The target was a type II toxin-antitoxin system PemK/MazF family toxin from Caulobacteraceae.

Target sequence: MSAQYRPFDVVAVAFGEGASAKRRPALIVSNPEFEKATGLVWVAMITTPDHARRFGDIPINDQRAAGLPATSVVRASKLATLAVGKIKRRLGSLSETDRAGARVALRAAAGFS

Starting binder sequence: MVDEENFIILLAILKSHSDMGLSGPAREVARQLEKAMASGASMEDIAKLARKYTKLTQDAIEAWLLDDDDDDDEIE

Co-folded model of the target and the binder:
């Protein structure tokens, strides 16, 4: 009932309904006070790196801490506000080193450095 | 109530979404959110606007979040 997610938690988010629902990993970037007040979280999507790299991709160096099965990046260009009910489970959280990198990249993506 | 990190992240979200072709009402609420954050509005005021923004934009945002990804990003 109260806020469940902290910044830099890695979560599985569900999109769509029924048998066609898709689960994707995402990084929580909002604090618990925001979740408690709004019922929302802010997320950046996580994806595997490939030939189609995007500006603002942030490497995740410790996949195990993040609970991710493969080499992944945080795609800082894919930021959104989502209802907390879209989150199905927590996978892990970013390592301290990866949090530091993510903070820098998120500030740069917002145009504040 | 809203700290500097939350402000920065909200601005990044709204900047990222401005290129999506949001509806007129959604763009107006985004503008109100930016103004409220810049003026130091309470968390309660921010929450009201954020809920309104999310309600107006949820389907478009979800489609956009999946737009550049393929089935390889699926997780259990």
């Amino acid at each position: 009932m109260s806020a469940q997610y902290r910044p830099f938690d890695v979560v599985a988010v569900a999109f769509g309904e029924g048998a066609s629902a898709k689960r994707r990993p995402a990084l929580i970037v909002s604090n618990p006070e925001f979740e408690k007040a709004t019922g929302l979280v802010w997320v950046a999507m996580i994806t595997t790196p490939d030939h189609a790299r995007r500006f603002g991709d942030i490497p995740i160096n410790d996949q195990r801490a993040a609970g991710l099965p493969a080499t992944s990046v945080v795609r800082a260009s894919k930021l959104a506000t989502l209802a907390v009910g879209k989150i199905k489970r927590r996978l892990g959280s970013l390592s301290e080193t990866d949090r530091a990198g993510a903070r820098v990249a998120l500030r740069a993506a917002a145009g504040f450095s | 109530m809203v700290d500097e990190e939350n402000f920065i992240i909200l601005l990044a979200i709204l900047k990222s979404h401005s290129d999506m072709g949001l509806s007129g009402p959604a763009r107006e609420v985004a503008r109100q959110l930016e103004k409220a954050m810049a003026s130091g509005a309470s968390m309660e005021d921010i929450a009201k606007l954020a809920r309104k923004y999310t309600k107006l934009t949820q389907d478009a945002i979800e489609a956009w979040l999946l737009d550049d990804d393929d089935d390889d990003d699926e997780i259990e």

All structures and reported effects came from computational prediction rather than measurement.

## Variant 1: position 74

Aspartate in place of the binder's Glu74 left predicted binding essentially unchanged. This residue lay in the acidic C-terminal tail, where either side chain packed against target Lys22, hydrogen-bonded to the Arg23 backbone and formed a salt bridge with Arg24. The shorter acid apparently served equally well, and the starting design remained the parent sequence.

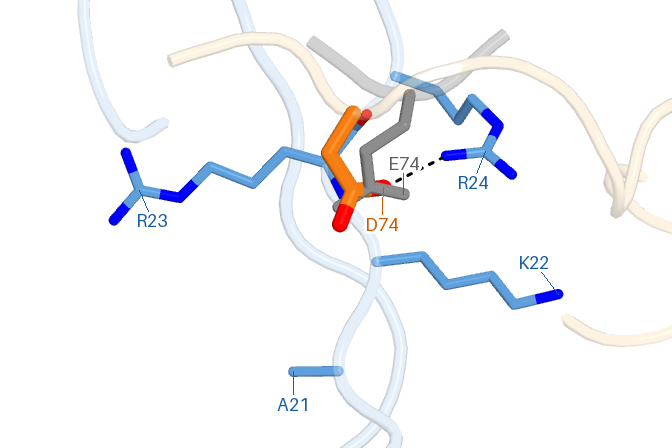
Aspartate in place of Glu74 near target Lys22, Arg23 and Arg24, with the old side chain gray, the new one orange and target residues blue. These views use one predicted model apiece and draw its polar contacts as dashes; some don't hold up in repeat predictions, and the text doesn't count them.

## Variant 2: positions 15 and 51

Arginine in place of Lys15, with valine in place of Arg51, was neither favored nor disfavored by the calculation. In the first helix, Lys15 had only grazed target Ala109, and arginine found no lasting contact. In the third helix, valine packed against target Thr38 as Arg51 had, suggesting that this contact needed no charge. Neither substitution was kept.

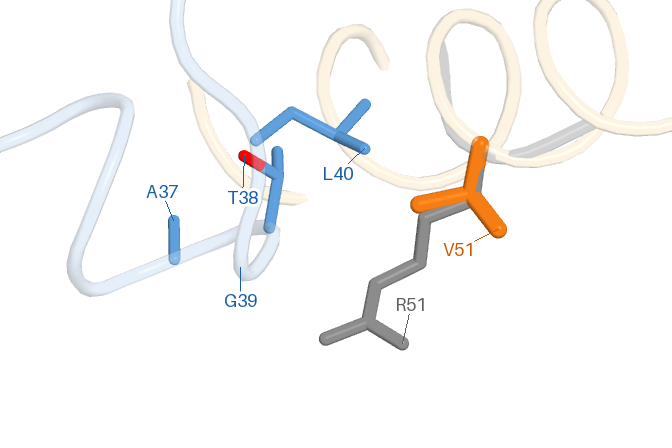
Valine in place of Arg51, beside target Ala37, Thr38 and Leu40.

## Variant 3: positions 4 and 11

With glutamine in place of Glu4 and methionine in place of Leu11, the binder performed comparably in silico. Glutamine gave up a salt bridge to target Arg107, while methionine preserved leucine's nonpolar contact with target Phe112. The salt bridge therefore seemed dispensable, and the parent sequence was retained.

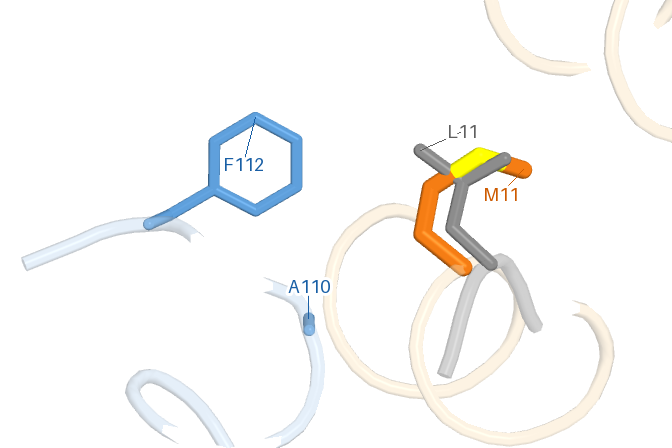
Methionine in place of Leu11, beside target Ala110 and Phe112.

## Variant 4: positions 50 and 73

A variant with asparagine in place of Ala50 and tyrosine in place of Asp73 was predicted to bind more tightly. In the third helix, Ala50 had packed against target Phe34, whereas the asparagine amide hydrogen-bonded to target Trp42 and Thr81. In the tail, Asp73 had contacted target Arg24, Thr47 and Thr48. Tyrosine lay against Pro25, Thr47, Thr48 and Pro69 and hydrogen-bonded to Ser72, a plausible fit for a ring with a polar tip. Either substitution could have supplied the gain, and both entered the parent sequence.

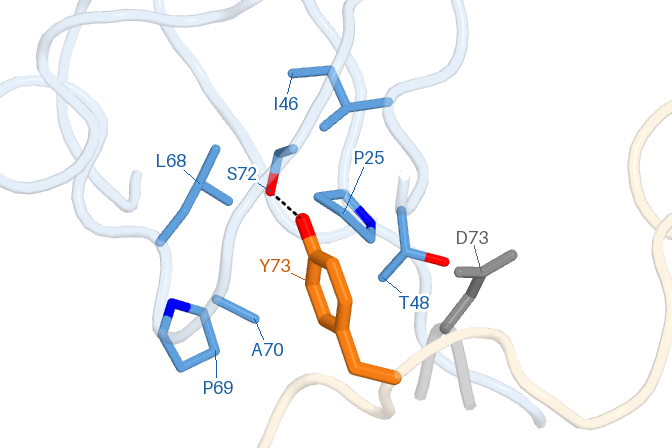
Tyrosine in place of Asp73, among target Pro25, Thr48, Pro69 and Ser72.

## Variant 5: positions 65 and 68

Arginine in place of Leu65, together with asparagine in place of Asp68, was strongly disfavored by the calculation. Leu65, near the end of the third helix, had nestled among target Phe15, Met45, Lys78 and Ala80. Arginine kept only the Phe15 contact and brought its positive charge close to target Arg24. Just beyond the helix, asparagine forfeited the salt bridges from Asp68 to target Arg54 and Arg75. Lost packing and a poorer match to this basic surface probably both contributed, and the pair was discarded.

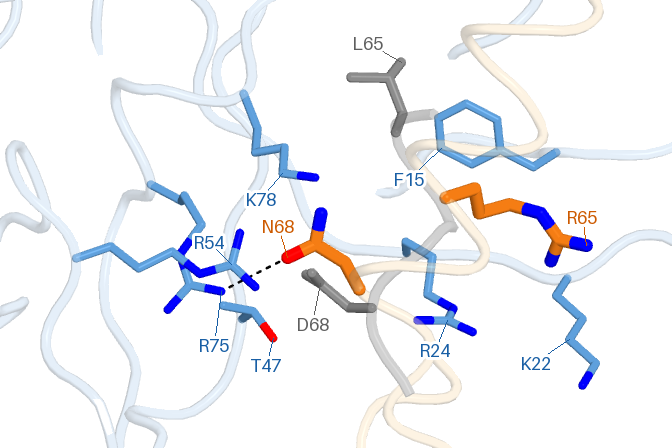
Arginine in place of Leu65 and asparagine in place of Asp68, with target Phe15, Arg24, Arg54, Arg75 and Lys78.

## Variant 6: position 9

With leucine in place of Ile9, the binder was predicted to bind more weakly. Both isomers packed from the first helix against target Val29 and Trp42, so the direct contacts did not explain the decline. Different branching may have shifted the fit, since the hydrogen bond from binder Asn50 to Trp42 disappeared. Ile9 was retained.

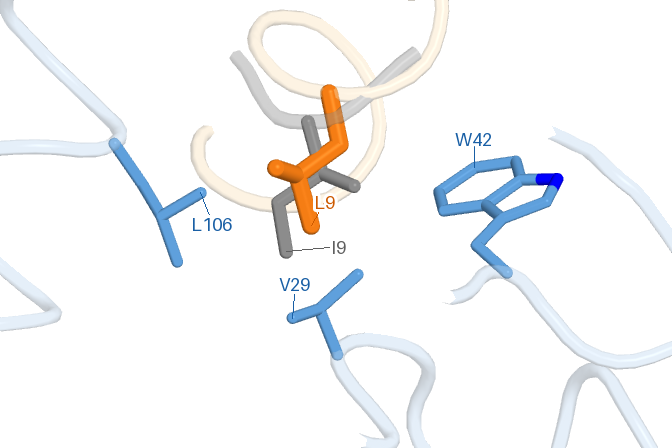
Leucine in place of Ile9, facing target Val29, Trp42 and Leu106.

## Variant 7: position 6

Glutamine in place of Asn6 made no appreciable difference in silico. Asn6, in the first helix, had hydrogen-bonded to target Asn31 and rested on Trp42. The longer amide still met both and also reached target Ser30 and the Val29 backbone. These extra contacts brought no predicted benefit, and the parent sequence stood.

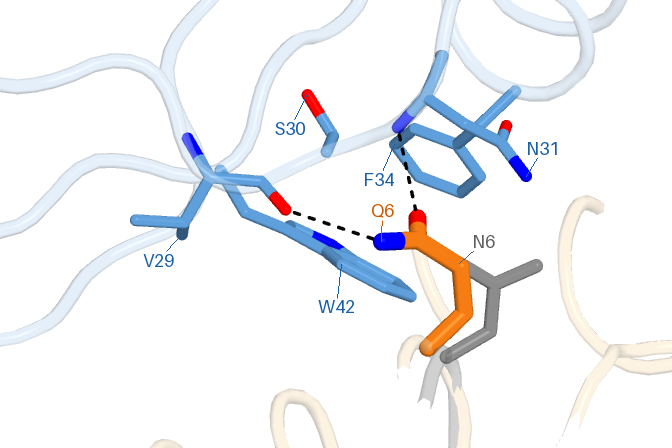
Glutamine in place of Asn6, near target Val29, Ser30, Asn31 and Trp42.

## Variant 8: positions 67 and 73

The combination of arginine in place of Asp67 and lysine in place of Tyr73 was predicted to bind about as tightly as the parent sequence. Arginine lost a salt bridge to target Lys78, and lysine merely brushed target Thr48, abandoning the tyrosine's broad footprint. The contacts did not explain this tolerance, which cast doubt on the ring as the source of the gain in variant 4. Neither substitution was adopted.

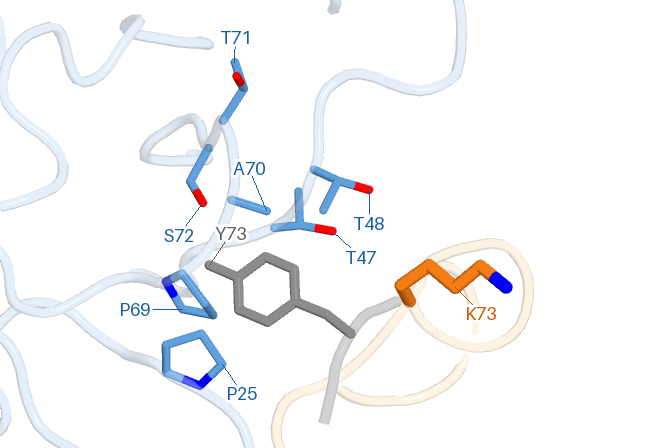
Lysine in place of Tyr73, near target Pro25, Thr47, Thr48 and Pro69.

## Variant 9: position 62

The variant carrying lysine in place of Glu62 underperformed in silico. From the third helix, glutamate had packed against target Phe15 and formed a salt bridge with Lys86, whereas lysine made only glancing contact with Phe15 and Gly16. Reversing the charge removed an attraction and may have introduced repulsion from Lys86. Glu62 stayed.

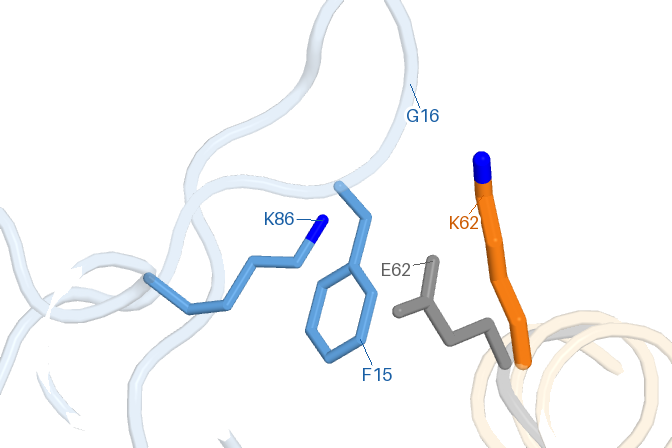
Lysine in place of Glu62, with target Phe15, Gly16 and Lys86.

## Variant 10: positions 17, 51 and 62

Tyrosine in place of His17, lysine in place of Arg51 and proline in place of Glu62 were together heavily disfavored by the calculation. The binder could no longer be placed reliably on the target, so its new contacts were unknown. In the parent sequence, His17 had hydrogen-bonded to the backbone of target Leu79, and Arg51 had lain against target Leu40. Proline was a plausible cause, since it removed the charge that paired with target Lys86 and tends to break helices, but its effect was not isolated. All three were rejected.

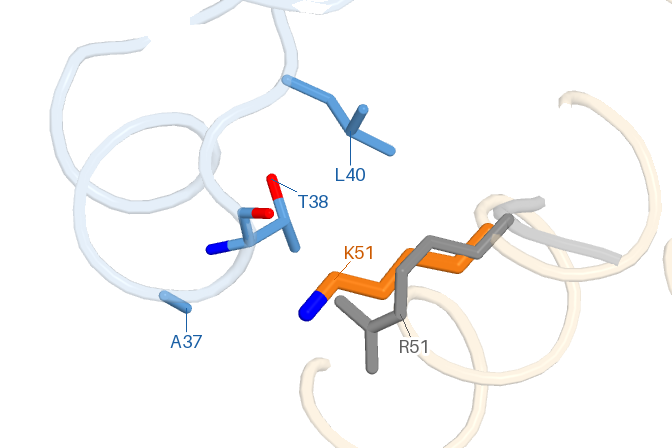
Lysine in place of Arg51, shown with target Ala37, Thr38 and Leu40.

## Variant 11: positions 2, 42, 71 and 74

This variant combined serine in place of Val2, proline in place of Ser42, glycine in place of Asp71 and asparagine in place of Glu74, and it outperformed the parent sequence in silico. All four were loop positions that had lacked stable target contacts in the parent sequence. Ser2 and Pro42 still had none, Gly71 skimmed target Arg24, and Asn74 hydrogen-bonded to the target Arg23 backbone. Binder Met1 also engaged target Phe8 and Asn31. Better seating of the chain ends may have helped, although no single substitution could be credited. All four were carried forward.

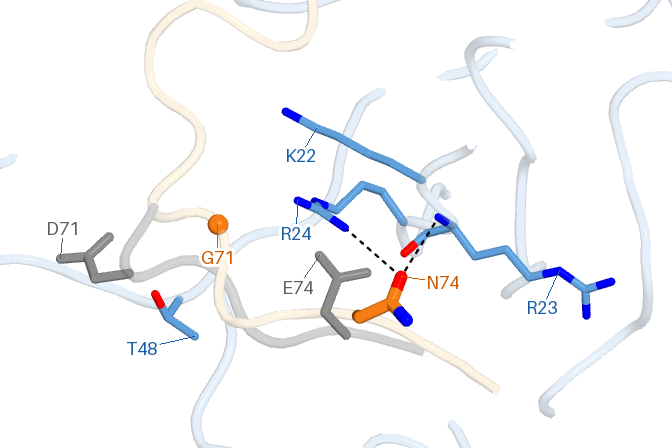
Asparagine in place of Glu74 and glycine in place of Asp71, near target Lys22, Arg23, Arg24 and Thr48.

## Variant 12: positions 4, 50, 65 and 71

With valine in place of Glu4, tyrosine in place of Asn50, methionine in place of Leu65 and asparagine in place of Gly71, the binder was predicted to bind much more weakly. Val4 had no persistent partner, though Glu4 had only grazed target Arg107. Met65 kept leucine's partners, and Asn71 added hydrogen bonds to target Arg24, Thr47 and Thr48. Tyr50 packed against target Phe34, Leu40 and Thr81 but lost the hydrogen bond to Trp42. Its bulk may have displaced the helices, as binder Met1 and Ile13 also lost contacts, but the cause remained uncertain. None was kept.

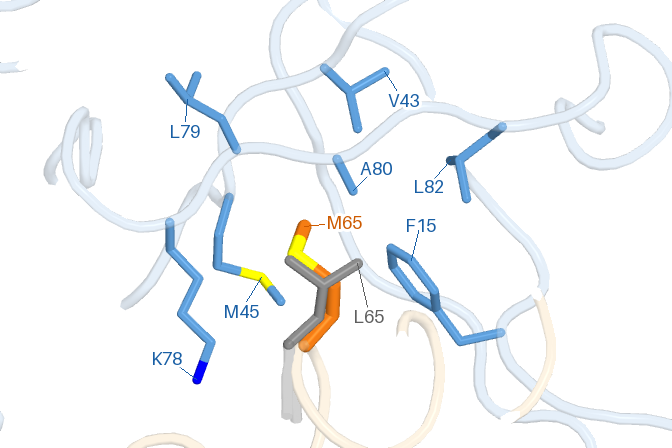
Methionine in place of Leu65, among target Phe15, Met45, Lys78 and Ala80.

## Variant 13: positions 6 and 73

Methionine in place of Asn6, paired with lysine in place of Tyr73, had little effect on predicted binding. Methionine traded the hydrogen bond to target Asn31 for wider packing across Ser30, Asn31, Phe34 and Trp42. Lysine again made only slight contact with target Thr48, further suggesting that the tyrosine was replaceable. The parent sequence was unchanged.

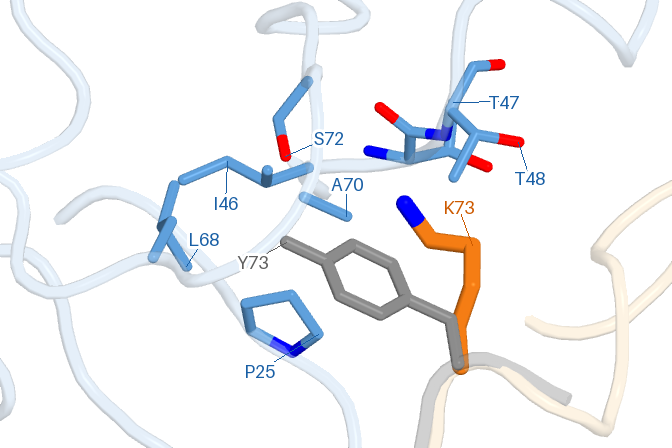
Lysine in place of Tyr73, beside target Pro25, Thr47, Thr48 and Ser72.

## Variant 14: position 54

Histidine in place of Thr54 was favored by the calculation. Threonine, midway along the third helix, had scarcely reached target Thr81. The larger imidazole packed against target Leu40, Thr81 and Leu82 and hydrogen-bonded to the Thr81 backbone. It probably filled unused space with a group suited to both nonpolar and polar neighbors, outweighing the loss of binder Asn50's hydrogen bonds to target Trp42 and Thr81. His54 joined the parent sequence.

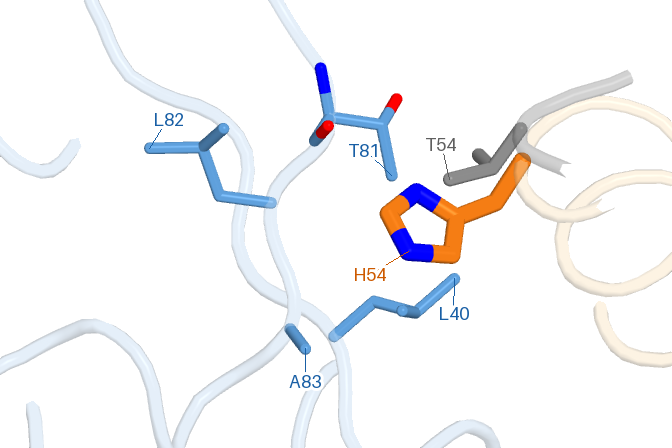
Histidine in place of Thr54, against target Leu40, Thr81 and Leu82.

## Variant 15: positions 6, 51 and 72

Given glutamine in place of Asn6, valine in place of Arg51 and glycine in place of Asp72, the binder was predicted to bind more tightly. Gln6 kept the hydrogen bond to target Asn31 and added packing against Asn31 and Trp42. Val51 stayed on target Thr38 but lacked arginine's hydrogen bond to the Ala37 backbone. Gly72 lightly touched target Arg24, Thr47 and Thr48, where aspartate had held no stable contact. Gln6 and Val51 had each appeared earlier without benefit, so a more flexible tail or the changed background may have mattered. All three were adopted.

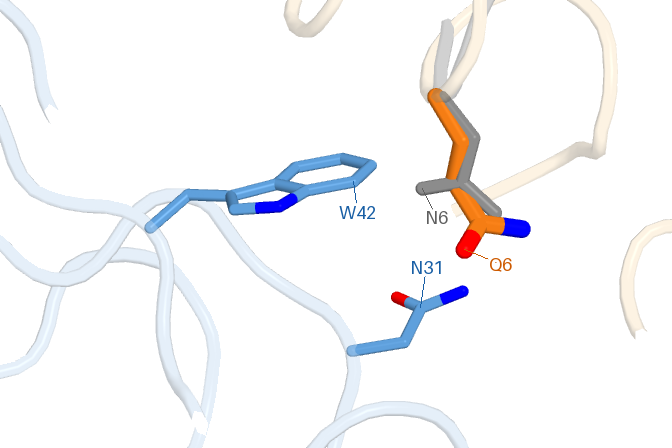
Glutamine in place of Asn6, next to target Asn31 and Trp42.

## Variant 16: positions 6, 9 and 61

Tyrosine in place of Gln6, serine in place of Ile9 and valine in place of Ile61 gave a variant that underperformed in silico. Tyrosine reached target Phe34 but lost the hydrogen bond to Asn31, and position 61 remained marginal to target Ala80. Serine hydrogen-bonded to the target Val29 backbone and still touched Trp42, but no longer reached Leu106. Together with variant 6, this suggested that the hydrophobic site suited isoleucine's particular shape, although serine was not tested alone. The set was dropped.

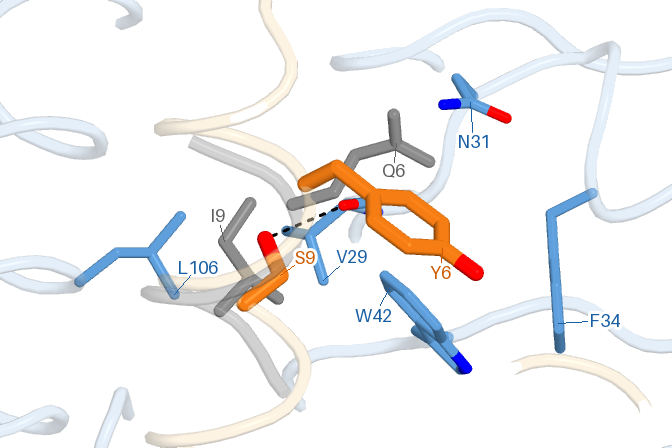
Tyrosine in place of Gln6 and serine in place of Ile9, with target Val29, Asn31, Phe34, Trp42 and Leu106.

## Variant 17: position 15

The calculation was indifferent to tyrosine in place of Lys15. Both side chains packed against target Ala110, and the ring found no additional partner, consistent with a permissive position at the edge of the interface. Lys15 was retained.

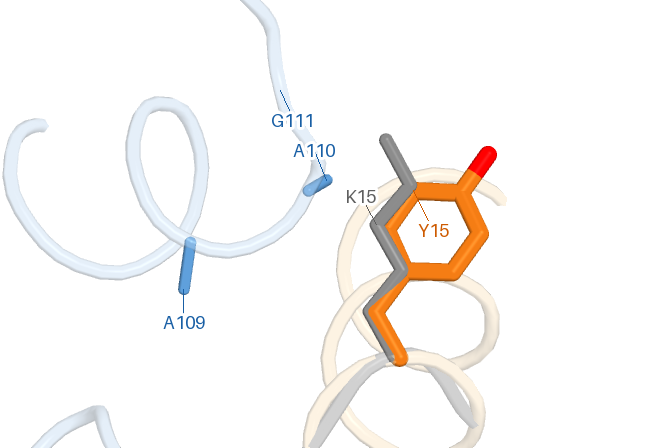
Tyrosine in place of Lys15, near target Ala109, Ala110 and Gly111.

## Variant 18: positions 1, 70, 74 and 76

Phenylalanine in place of Met1, asparagine in place of Asp70, isoleucine in place of Asn74 and glycine in place of Glu76 were jointly disfavored by the calculation. Phe1 extended the N-terminal packing to target Phe8, Val29 and Arg103, and Gly76 kept the backbone hydrogen bond to target Arg89. However, position 70 moved from target His51 to Thr47, and isoleucine lost Asn74's hydrogen bonds to target Arg23 and Arg24. Binder Asp69 also lost its salt bridge to Arg24. A loosened tail may have outweighed the added packing, and none of these substitutions was kept.

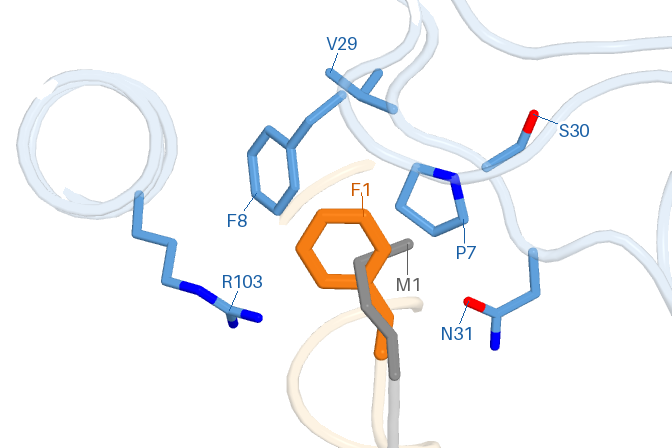
Phenylalanine in place of Met1, among target Pro7, Phe8, Val29, Asn31 and Arg103.

## Final design and target preferences

Variant 15 was the best design overall. It was predicted to bind much more tightly than the starting design, with a confidently modelled interface.

Final binder sequence: MSDEEQFIILLAILKSHSDMGLSGPAREVARQLEKAMASGAPMEDIAKLNVKYHKLTQDAIEAWLLDDDDGGYNIE

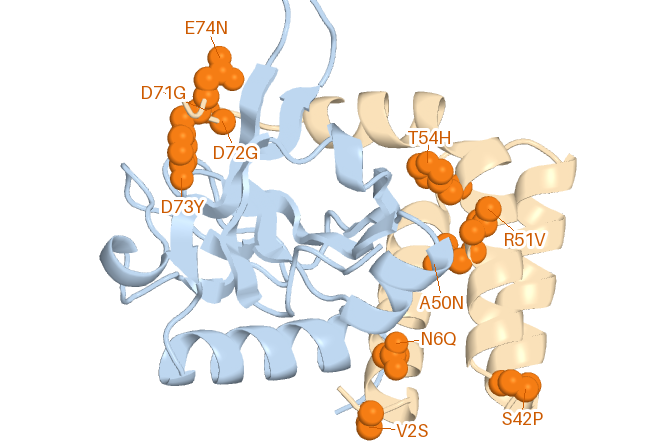
The final complex, with the target pale blue, the binder pale orange and side chains that differ from the start as orange spheres.

The predictions favored a hydrophobic first helix, with binder Ile9, Leu10 and Ile13 against target Trp42, and isoleucine preferred to leucine at position 9. Along the third helix, they most clearly favored histidine at 54, packing against target Leu40, Thr81 and Leu82, and glutamate at 62, opposite target Lys86. Combined substitutions gave less direct support to a compact amide at 50, leucine at 65 against target Phe15 and Met45, and aspartate at 68 near target Arg54 and Lys78.

In the tail, the favored designs carried glycine at 71 and 72 and a polar residue at 74 beside target Arg23 and Arg24, while the untested Ile75 packed against target Pro25 and Leu91. Acidic residues appeared useful at particular sites rather than throughout the tail. Binder positions 6, 15 and 73 tolerated varied side chains, and extra contacts alone did not guarantee a predicted gain.

The predictions argued against positive charge at binder position 62. With less certainty, they also argued against proline there, arginine at 65, a bulky ring at 50, a small polar residue at 9, and removing the tail's polar links to the target's arginines.